Client: My target is a DUF4224 domain-containing protein from Gammaproteobacteria: MANSSVLSCEELRTITGYQRAADIERCLVEQGVTVFRGRLGPWTTLDLINKAGGLTPQAQNDNVYDPDTIL

My starting nanobody, numbered sequentially along the chain, is: QVQLQESGGGLVQAGGSLRLSCAASGSIFTLVEADWDRQAPGKQRELVATIDSSGSTYYADSVKGRFTISRDNAKNTVYLQMNSLKPEDTAVYYCNAYVLLSEDYVEDYWGQGTQVTVSS

Predicted structure:
Amino acid sequence: MANSSVLSCEELRTITGYQRAADIERCLVEQGVTVFRGRLGPWTTLDLINKAGGLTPQAQNDNVYDPDTIL
Amino acid sequence: QVQLQESGGGLVQAGGSLRLSCAASGSIFTLVEADWDRQAPGKQRELVATIDSSGSTYYADSVKGRFTISRDNAKNTVYLQMNSLKPEDTAVYYCNAYVLLSEDYVEDYWGQGTQVTVSS
């Protein structure tokens, strides 16, 4: 069960909807999630996301969480 | 708290193959990302290959198609399979690992290096 809490850059692309490393990093940082810079892109952990109160996928103009939208 | 031990270097003729290993050991840790770097005499250290926690990889153009990085998470070991070796691959190869030691504490560790020498 190694690495079960680590979210790689590739997994963060899926979770956030962003493709570029800088956009992924900005998405996490703007929502209070601690992010680390790896050589293949930013990464974090599920524990750090939960500590920040969750993570809203791909930012939109209104930045409003819609509970009926699942990404 | 974490130690990296490289092995598998040596002398090989051009066209030959070597497999480098980098074993991580120590107290409780998660191996997040690992790299192989190399440094030839008088040259700057360069990144050769990277593998992350999901198994995604990157290779320098000079080694693409010839080298393969892999990892065995059960053994906390990273490998570099080097095929079709050329004299310009001669260098000291270093393992570097980024390790999660606690909830939000990350450190990087380096091995001492292993010499690879490719004769013509």

Consultant: The structures and binding changes I describe are all computed, not measured.

Client: Is the L100S variant worth synthesizing if my goal is tighter binding?

Consultant: No, it is predicted to bind worse. The binder's Leu100, in CDR3, only grazes the target's Val6, Trp43 and Thr45, and with serine there is no reliable pose. Even a peripheral leucine may give useful cover to that largely nonpolar patch.

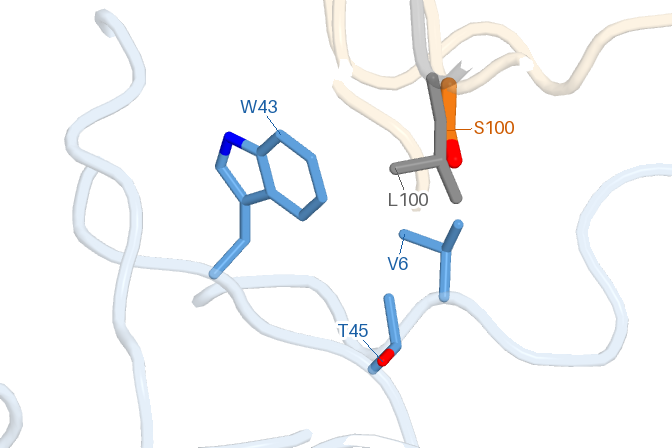
L100S overlaid on the parent's pose near Val6, Trp43 and Thr45, with the old side chain gray, the new one orange and target residues blue. These views use one predicted model apiece and draw its polar contacts as dashes; the text goes by what most predictions agree on, which may be fewer bonds.

Client: Do T30N and D35Q together make the binder less effective?

Consultant: Yes, it is predicted to be less effective. In CDR1, Thr30 brushes the target's Asn3 and Val6, while Asp35 forms a salt bridge with its Arg39. Glutamine gives up that charge pairing, but the variant cannot be placed with confidence, and either mutation could be responsible.

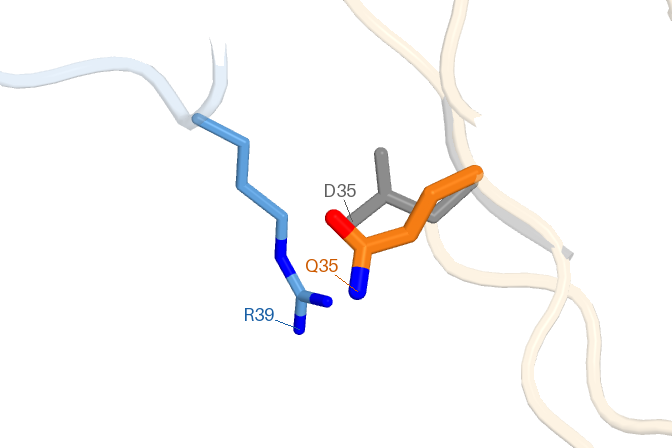
D35Q overlaid on the parent's pose beside target Arg39.

Client: Is L31V with V32L predicted to bind weaker than the parent, or stronger?

Consultant: Weaker, most likely. In CDR1, Leu31 has no stable target contact, but Val32 rests against the target's Val6 and Trp43. Leucine may fit that spot poorly, though I have no dependable pose to confirm it.

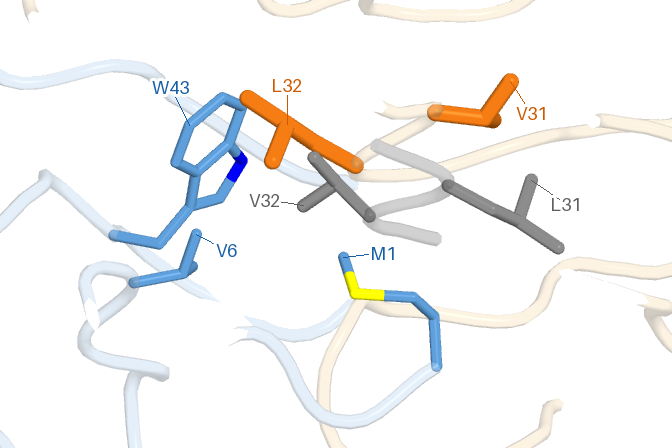
V32L and L31V with target Met1, Val6 and Trp43.

Client: Is a variant with S53F and V106P worth making?

Consultant: No, weaker binding is expected. Ser53 in CDR2 lies against the target's Val6, and Val106 in CDR3 against its Phe36 and Trp43. Phenylalanine adds much bulk and proline constrains the backbone, so either could upset the fit; the variant's placement is uncertain.

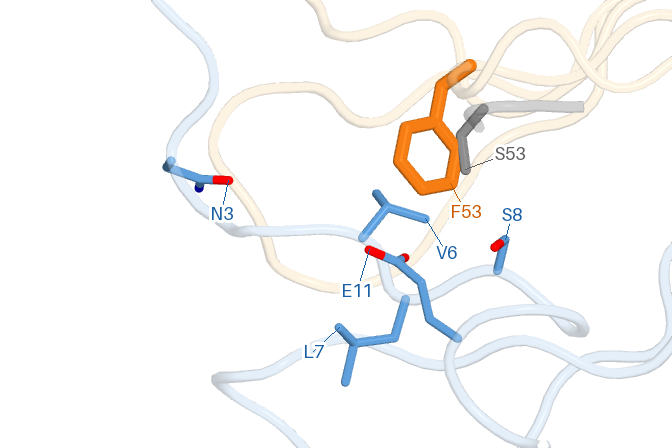
S53F with target Asn3, Val6, Leu7, Ser8 and Glu11.

Client: Do V32I and T50L make it less effective?

Consultant: No, it is predicted to be about equally effective, though the pose shifts. The binder's residue 32 leaves the target's Val6 and Trp43 for Arg39, while residue 50, in CDR2, moves from Arg39 and Leu40 to Gln19 and Arg20. The binder's Asp35 also stops resting on Arg39, and its Asp104 leaves the target's Leu48. The contacts seem to be traded without gain, so the parent stays.

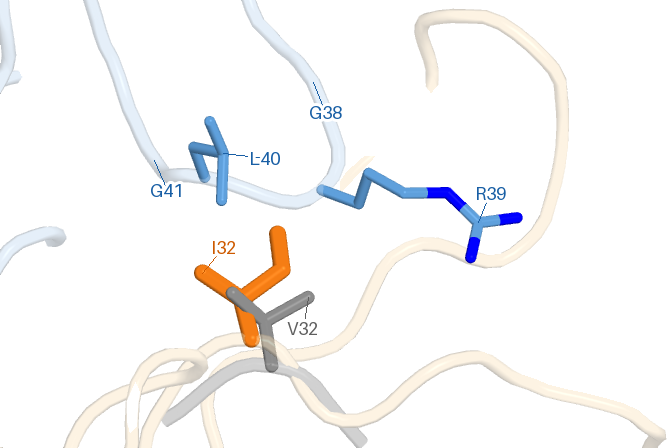
V32I near target Gly38, Arg39, Leu40 and Gly41, with the parent overlaid on the new pose.

Client: Would L31N with E33P be expected to bind weaker or stronger?

Consultant: Probably weaker, and no trustworthy pose emerges. Leu31 has no consistent partner, but Glu33 in CDR1 lies along the target's Gly38 and Arg39 and hydrogen-bonds to the Arg39 backbone. Proline has neither a polar side chain nor a backbone NH, making it a plausible culprit, although this step does not isolate it.

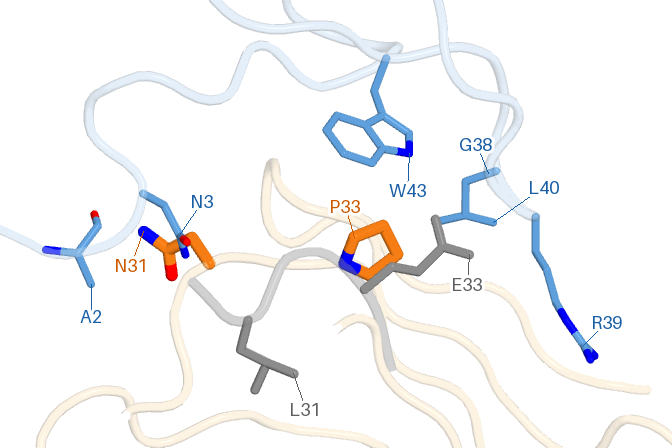
E33P and L31N overlaid on the parent's pose near target Ala2, Asn3, Gly38, Arg39, Leu40 and Trp43.

Client: Should I synthesize T30V with S54T for tighter binding?

Consultant: No, its computed binding is worse. Thr30 lightly touches the target's Asn3 and Val6, and Ser54 in CDR2 hydrogen-bonds to its Ser8. Both mutations are modest, and without a reliable pose the contacts do not explain the drop.

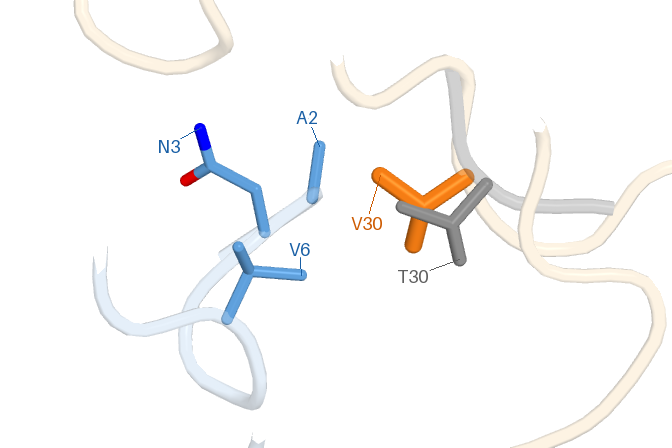
T30V with target Ala2, Asn3 and Val6.

Client: Do L31G and S53N make the binder less effective?

Consultant: Yes, according to the prediction. Glycine could loosen CDR1, even though Leu31 has no steady hold on the target, and asparagine puts a larger polar group where Ser53 meets the target's Val6. Both are guesses, since the binding mode is uncertain.

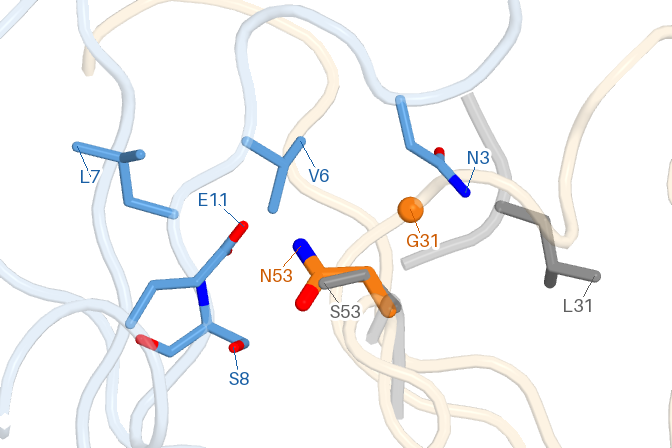
S53N and L31G overlaid on the parent's pose near target Asn3, Val6, Leu7, Ser8 and Glu11.

Client: Is Y98Q predicted to bind weaker than the parent, or stronger?

Consultant: Much stronger, most likely. Tyr98 in CDR3 makes no lasting target contact. Gln98 hydrogen-bonds to the target's Arg37 backbone and to Trp43, and also lies against that tryptophan. The binder's Glu33 gains a hydrogen bond to the target's Leu40 backbone. A slim, flexible amide that both donates and accepts hydrogen bonds seems to suit these strand residues. This variant becomes the parent.

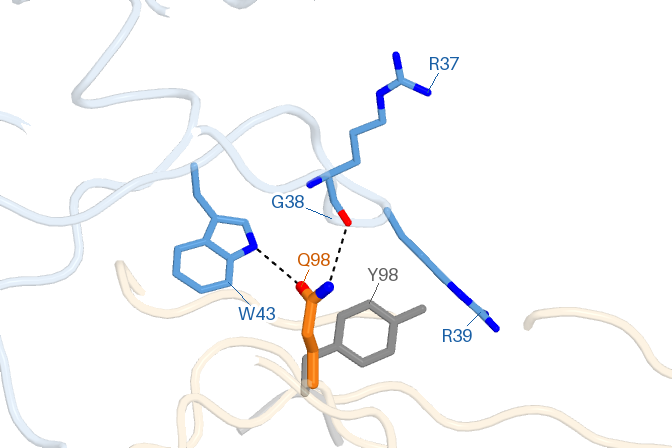
Y98Q with target Arg37, Gly38, Arg39 and Trp43.

Client: Is E33P alone worth making on this parent?

Consultant: No, it is expected to bind far worse. Glu33 lies along the target's Gly38 and Arg39 and hydrogen-bonds to the backbone of Arg39 and Leu40. Pro33 only rests against the target's Trp43. Here the mutation is isolated, and that nonpolar contact appears a poor substitute for gripping the target's loop.

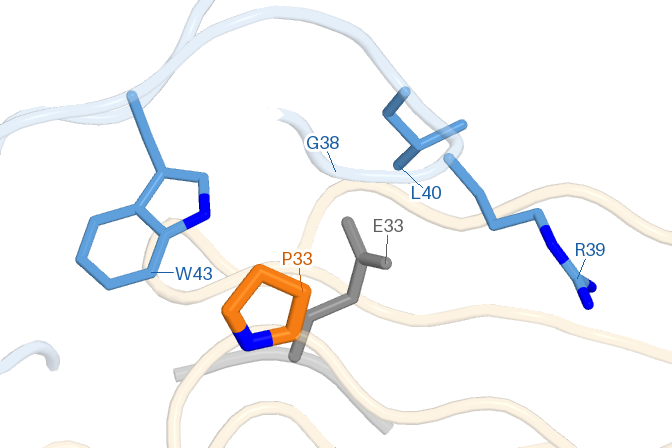
E33P with target Gly38, Arg39, Leu40 and Trp43.

Client: Does S56G make the binder less effective?

Consultant: No, it looks equally effective in the prediction. Ser56 in CDR2 just skims the target's Glu10 and Leu40, and glycine keeps a faint touch on Leu40. The binder's Glu33 loses its hydrogen bond to the Leu40 backbone, which suggests that particular bond is dispensable. The parent is unchanged.

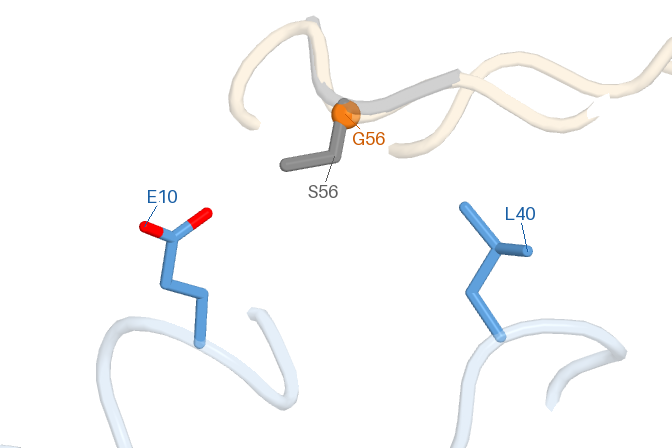
S56G with target Glu10 and Leu40.

Client: Would V32A with E103I be expected to bind weaker or stronger?

Consultant: Much weaker, most likely. Val32 sits against the target's Val6 and Trp43, and Glu103 in CDR3 forms a salt bridge with Lys51 on a target helix. Neither replacement keeps a stable contact, and the pose shifts. Alanine may be too short and isoleucine has no charge, but I cannot divide the loss between them.

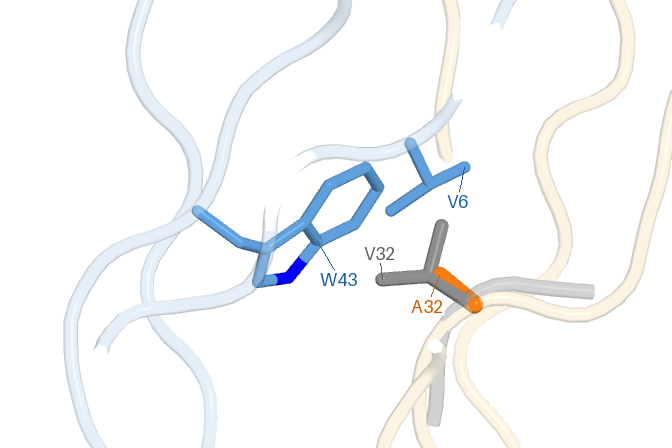
V32A near target Val6 and Trp43, with the parent overlaid on the new pose.

Client: Is D35N with T50V worth synthesizing?

Consultant: Yes, it is predicted to bind better and becomes the parent. Asn35 stays against the target's Arg39, with a hydrogen bond replacing the salt bridge. Thr50 touches only the target's Leu40 at this stage, whereas Val50 meets both Leu40 and Arg39. Swapping a hydroxyl for a methyl plausibly suits leucine and the hydrocarbon part of arginine. The credit belongs to the pair, but a charge at 35 appears unnecessary.

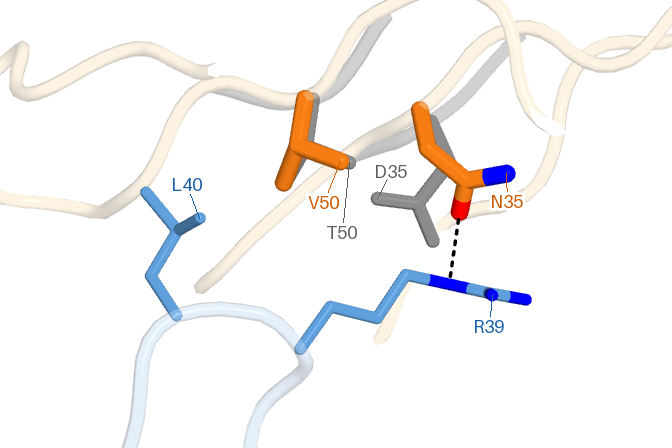
T50V and D35N with target Arg39 and Leu40.

Client: Does the reversion Q98Y make this parent less effective?

Consultant: Yes, far less effective by prediction. Gln98's hydrogen bonds to the target's Arg37 backbone and Trp43 disappear, along with its packing against Trp43. Tyrosine only grazes Arg37 and Gly38, and the binder's Glu33 loses its bond to the target's Leu40 backbone. Glutamine is thus favored in both backgrounds.

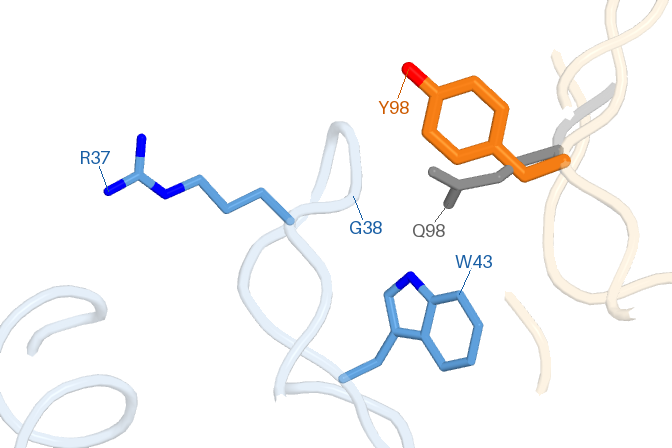
Q98Y with target Arg37, Gly38 and Trp43.

Client: Is N35W with S54G predicted to bind weaker than the parent, or stronger?

Consultant: Stronger, most likely, and both mutations carry forward. Trp35 lies against the target's Arg39 without asparagine's hydrogen bond, and Gly54 only brushes the target's Ser8 where serine hydrogen-bonded. The binder's framework Leu47 also loses contact with Arg39. A broad indole ring can pair well with arginine, which might outweigh those losses, but glycine's flexibility could also contribute.

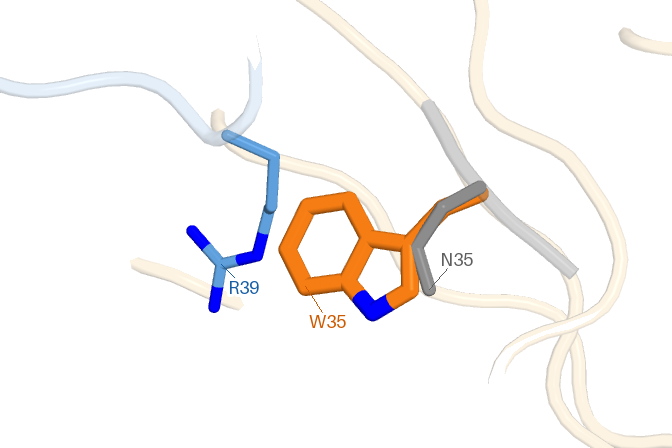
N35W with target Arg39.

Client: Is W35Y worth making next?

Consultant: No, its modelled binding is much worse. Trp35 rests on the target's Arg39, but the variant adopts a different pose, with Tyr35 against the target's Arg20 and hydrogen-bonded to its Ala21 backbone. An aromatic ring alone is apparently not enough. Nor is size the whole explanation, since the smaller aspartate and asparagine both stay with Arg39.

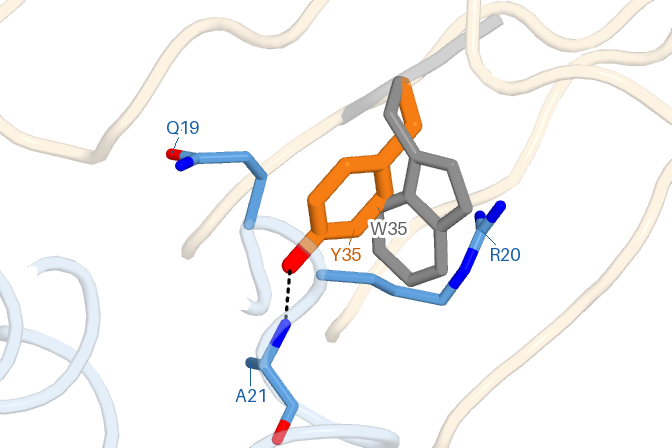
W35Y near target Gln19, Arg20 and Ala21, with the parent overlaid on the new pose.

Client: Do S53G and G54R make the binder less effective?

Consultant: Yes, the predicted loss is large. Gly53 gives up serine's contact with the target's Val6. Arg54 goes beyond glycine's light touch on the target's Ser8, resting against Ser8 and Glu11 and forming a salt bridge with the latter. The binder's Tyr58 also gains the target's Leu40. However, its Val32 leaves Val6 and its Glu103 loses the bridge to Lys51, so the new contacts seem to come at the expense of more useful ones.

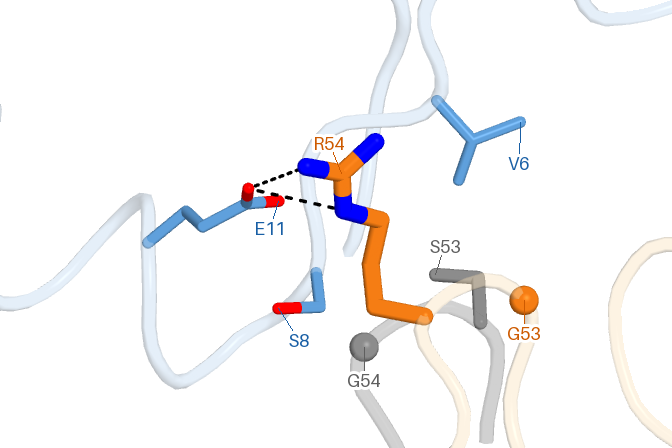
G54R and S53G with target Val6, Ser8 and Glu11.

Client: Would Q98W with D104T be expected to bind weaker or stronger?

Consultant: Far weaker, most likely. Trp98 still contacts the target's Trp43 but loses glutamine's hydrogen bonds to it and to the Arg37 backbone. In CDR3, Asp104 only skims the target's Phe36 and Leu48, whereas Thr104 settles against Asp47, Leu48 and Lys51. The binder's Glu103 loses its salt bridge with Lys51 and ends up against the like-charged Asp47. Either mutation may hurt, though the result fits tyrosine's poor showing at 98.

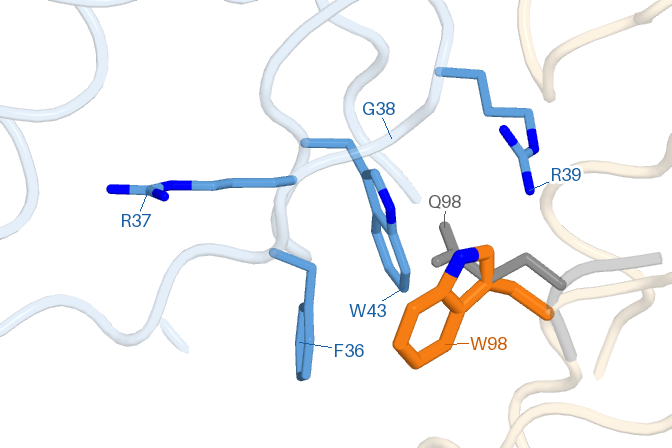
Q98W with target Phe36, Arg37, Gly38, Arg39 and Trp43.

Client: Which design comes out best overall?

Consultant: The one carrying D35W, T50V, S54G and Y98Q, which has a confidently modelled interface and is predicted to bind far better than the start: QVQLQESGGGLVQAGGSLRLSCAASGSIFTLVEAWWDRQAPGKQRELVAVIDSGGSTYYADSVKGRFTISRDNAKNTVYLQMNSLKPEDTAVYYCNAQVLLSEDYVEDYWGQGTQVTVSS

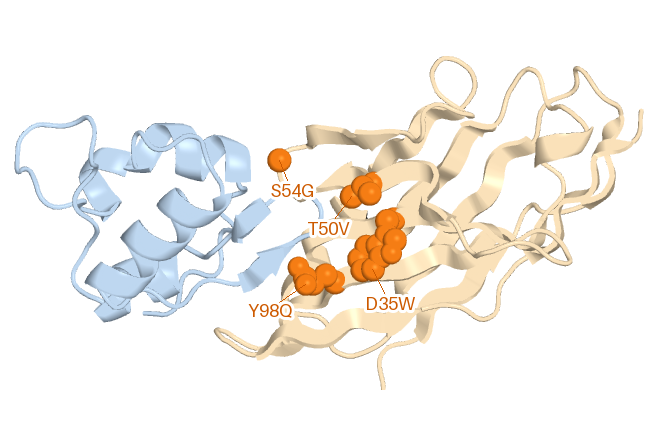
The whole final complex, with the target pale blue, the binder pale orange and side chains that differ from the start as orange spheres.

Client: What does this target want from a binder?

Consultant: The predictions favor a grip on the target's stretch from Phe36 to Trp43. The clearest preferences are for the binder's Gln98, hydrogen-bonding to the Arg37 backbone and Trp43, and its Glu33, which bonds to the Arg39 backbone and, in the best design, pairs with that arginine's charge. The binder's Trp35, Val50 and Asp108 also surround Arg39, with Val50 and Asp52 against Leu40.

Around that core, the favored design has compact side chains on nonpolar target surfaces: Val32 on Val6 and Trp43, Ser53 on Val6, and Val106 on Phe36 and Trp43. It keeps the acidic Glu103 for the target's Lys51, despite the nearby Asp47. Support for these is less direct, because they were only mutated in pairs.

The predictions argue against large aromatics at binder position 98, proline at 33, tyrosine at 35 and serine at 100, and against new peripheral contacts that cost the hold on the target's Val6 or Lys51.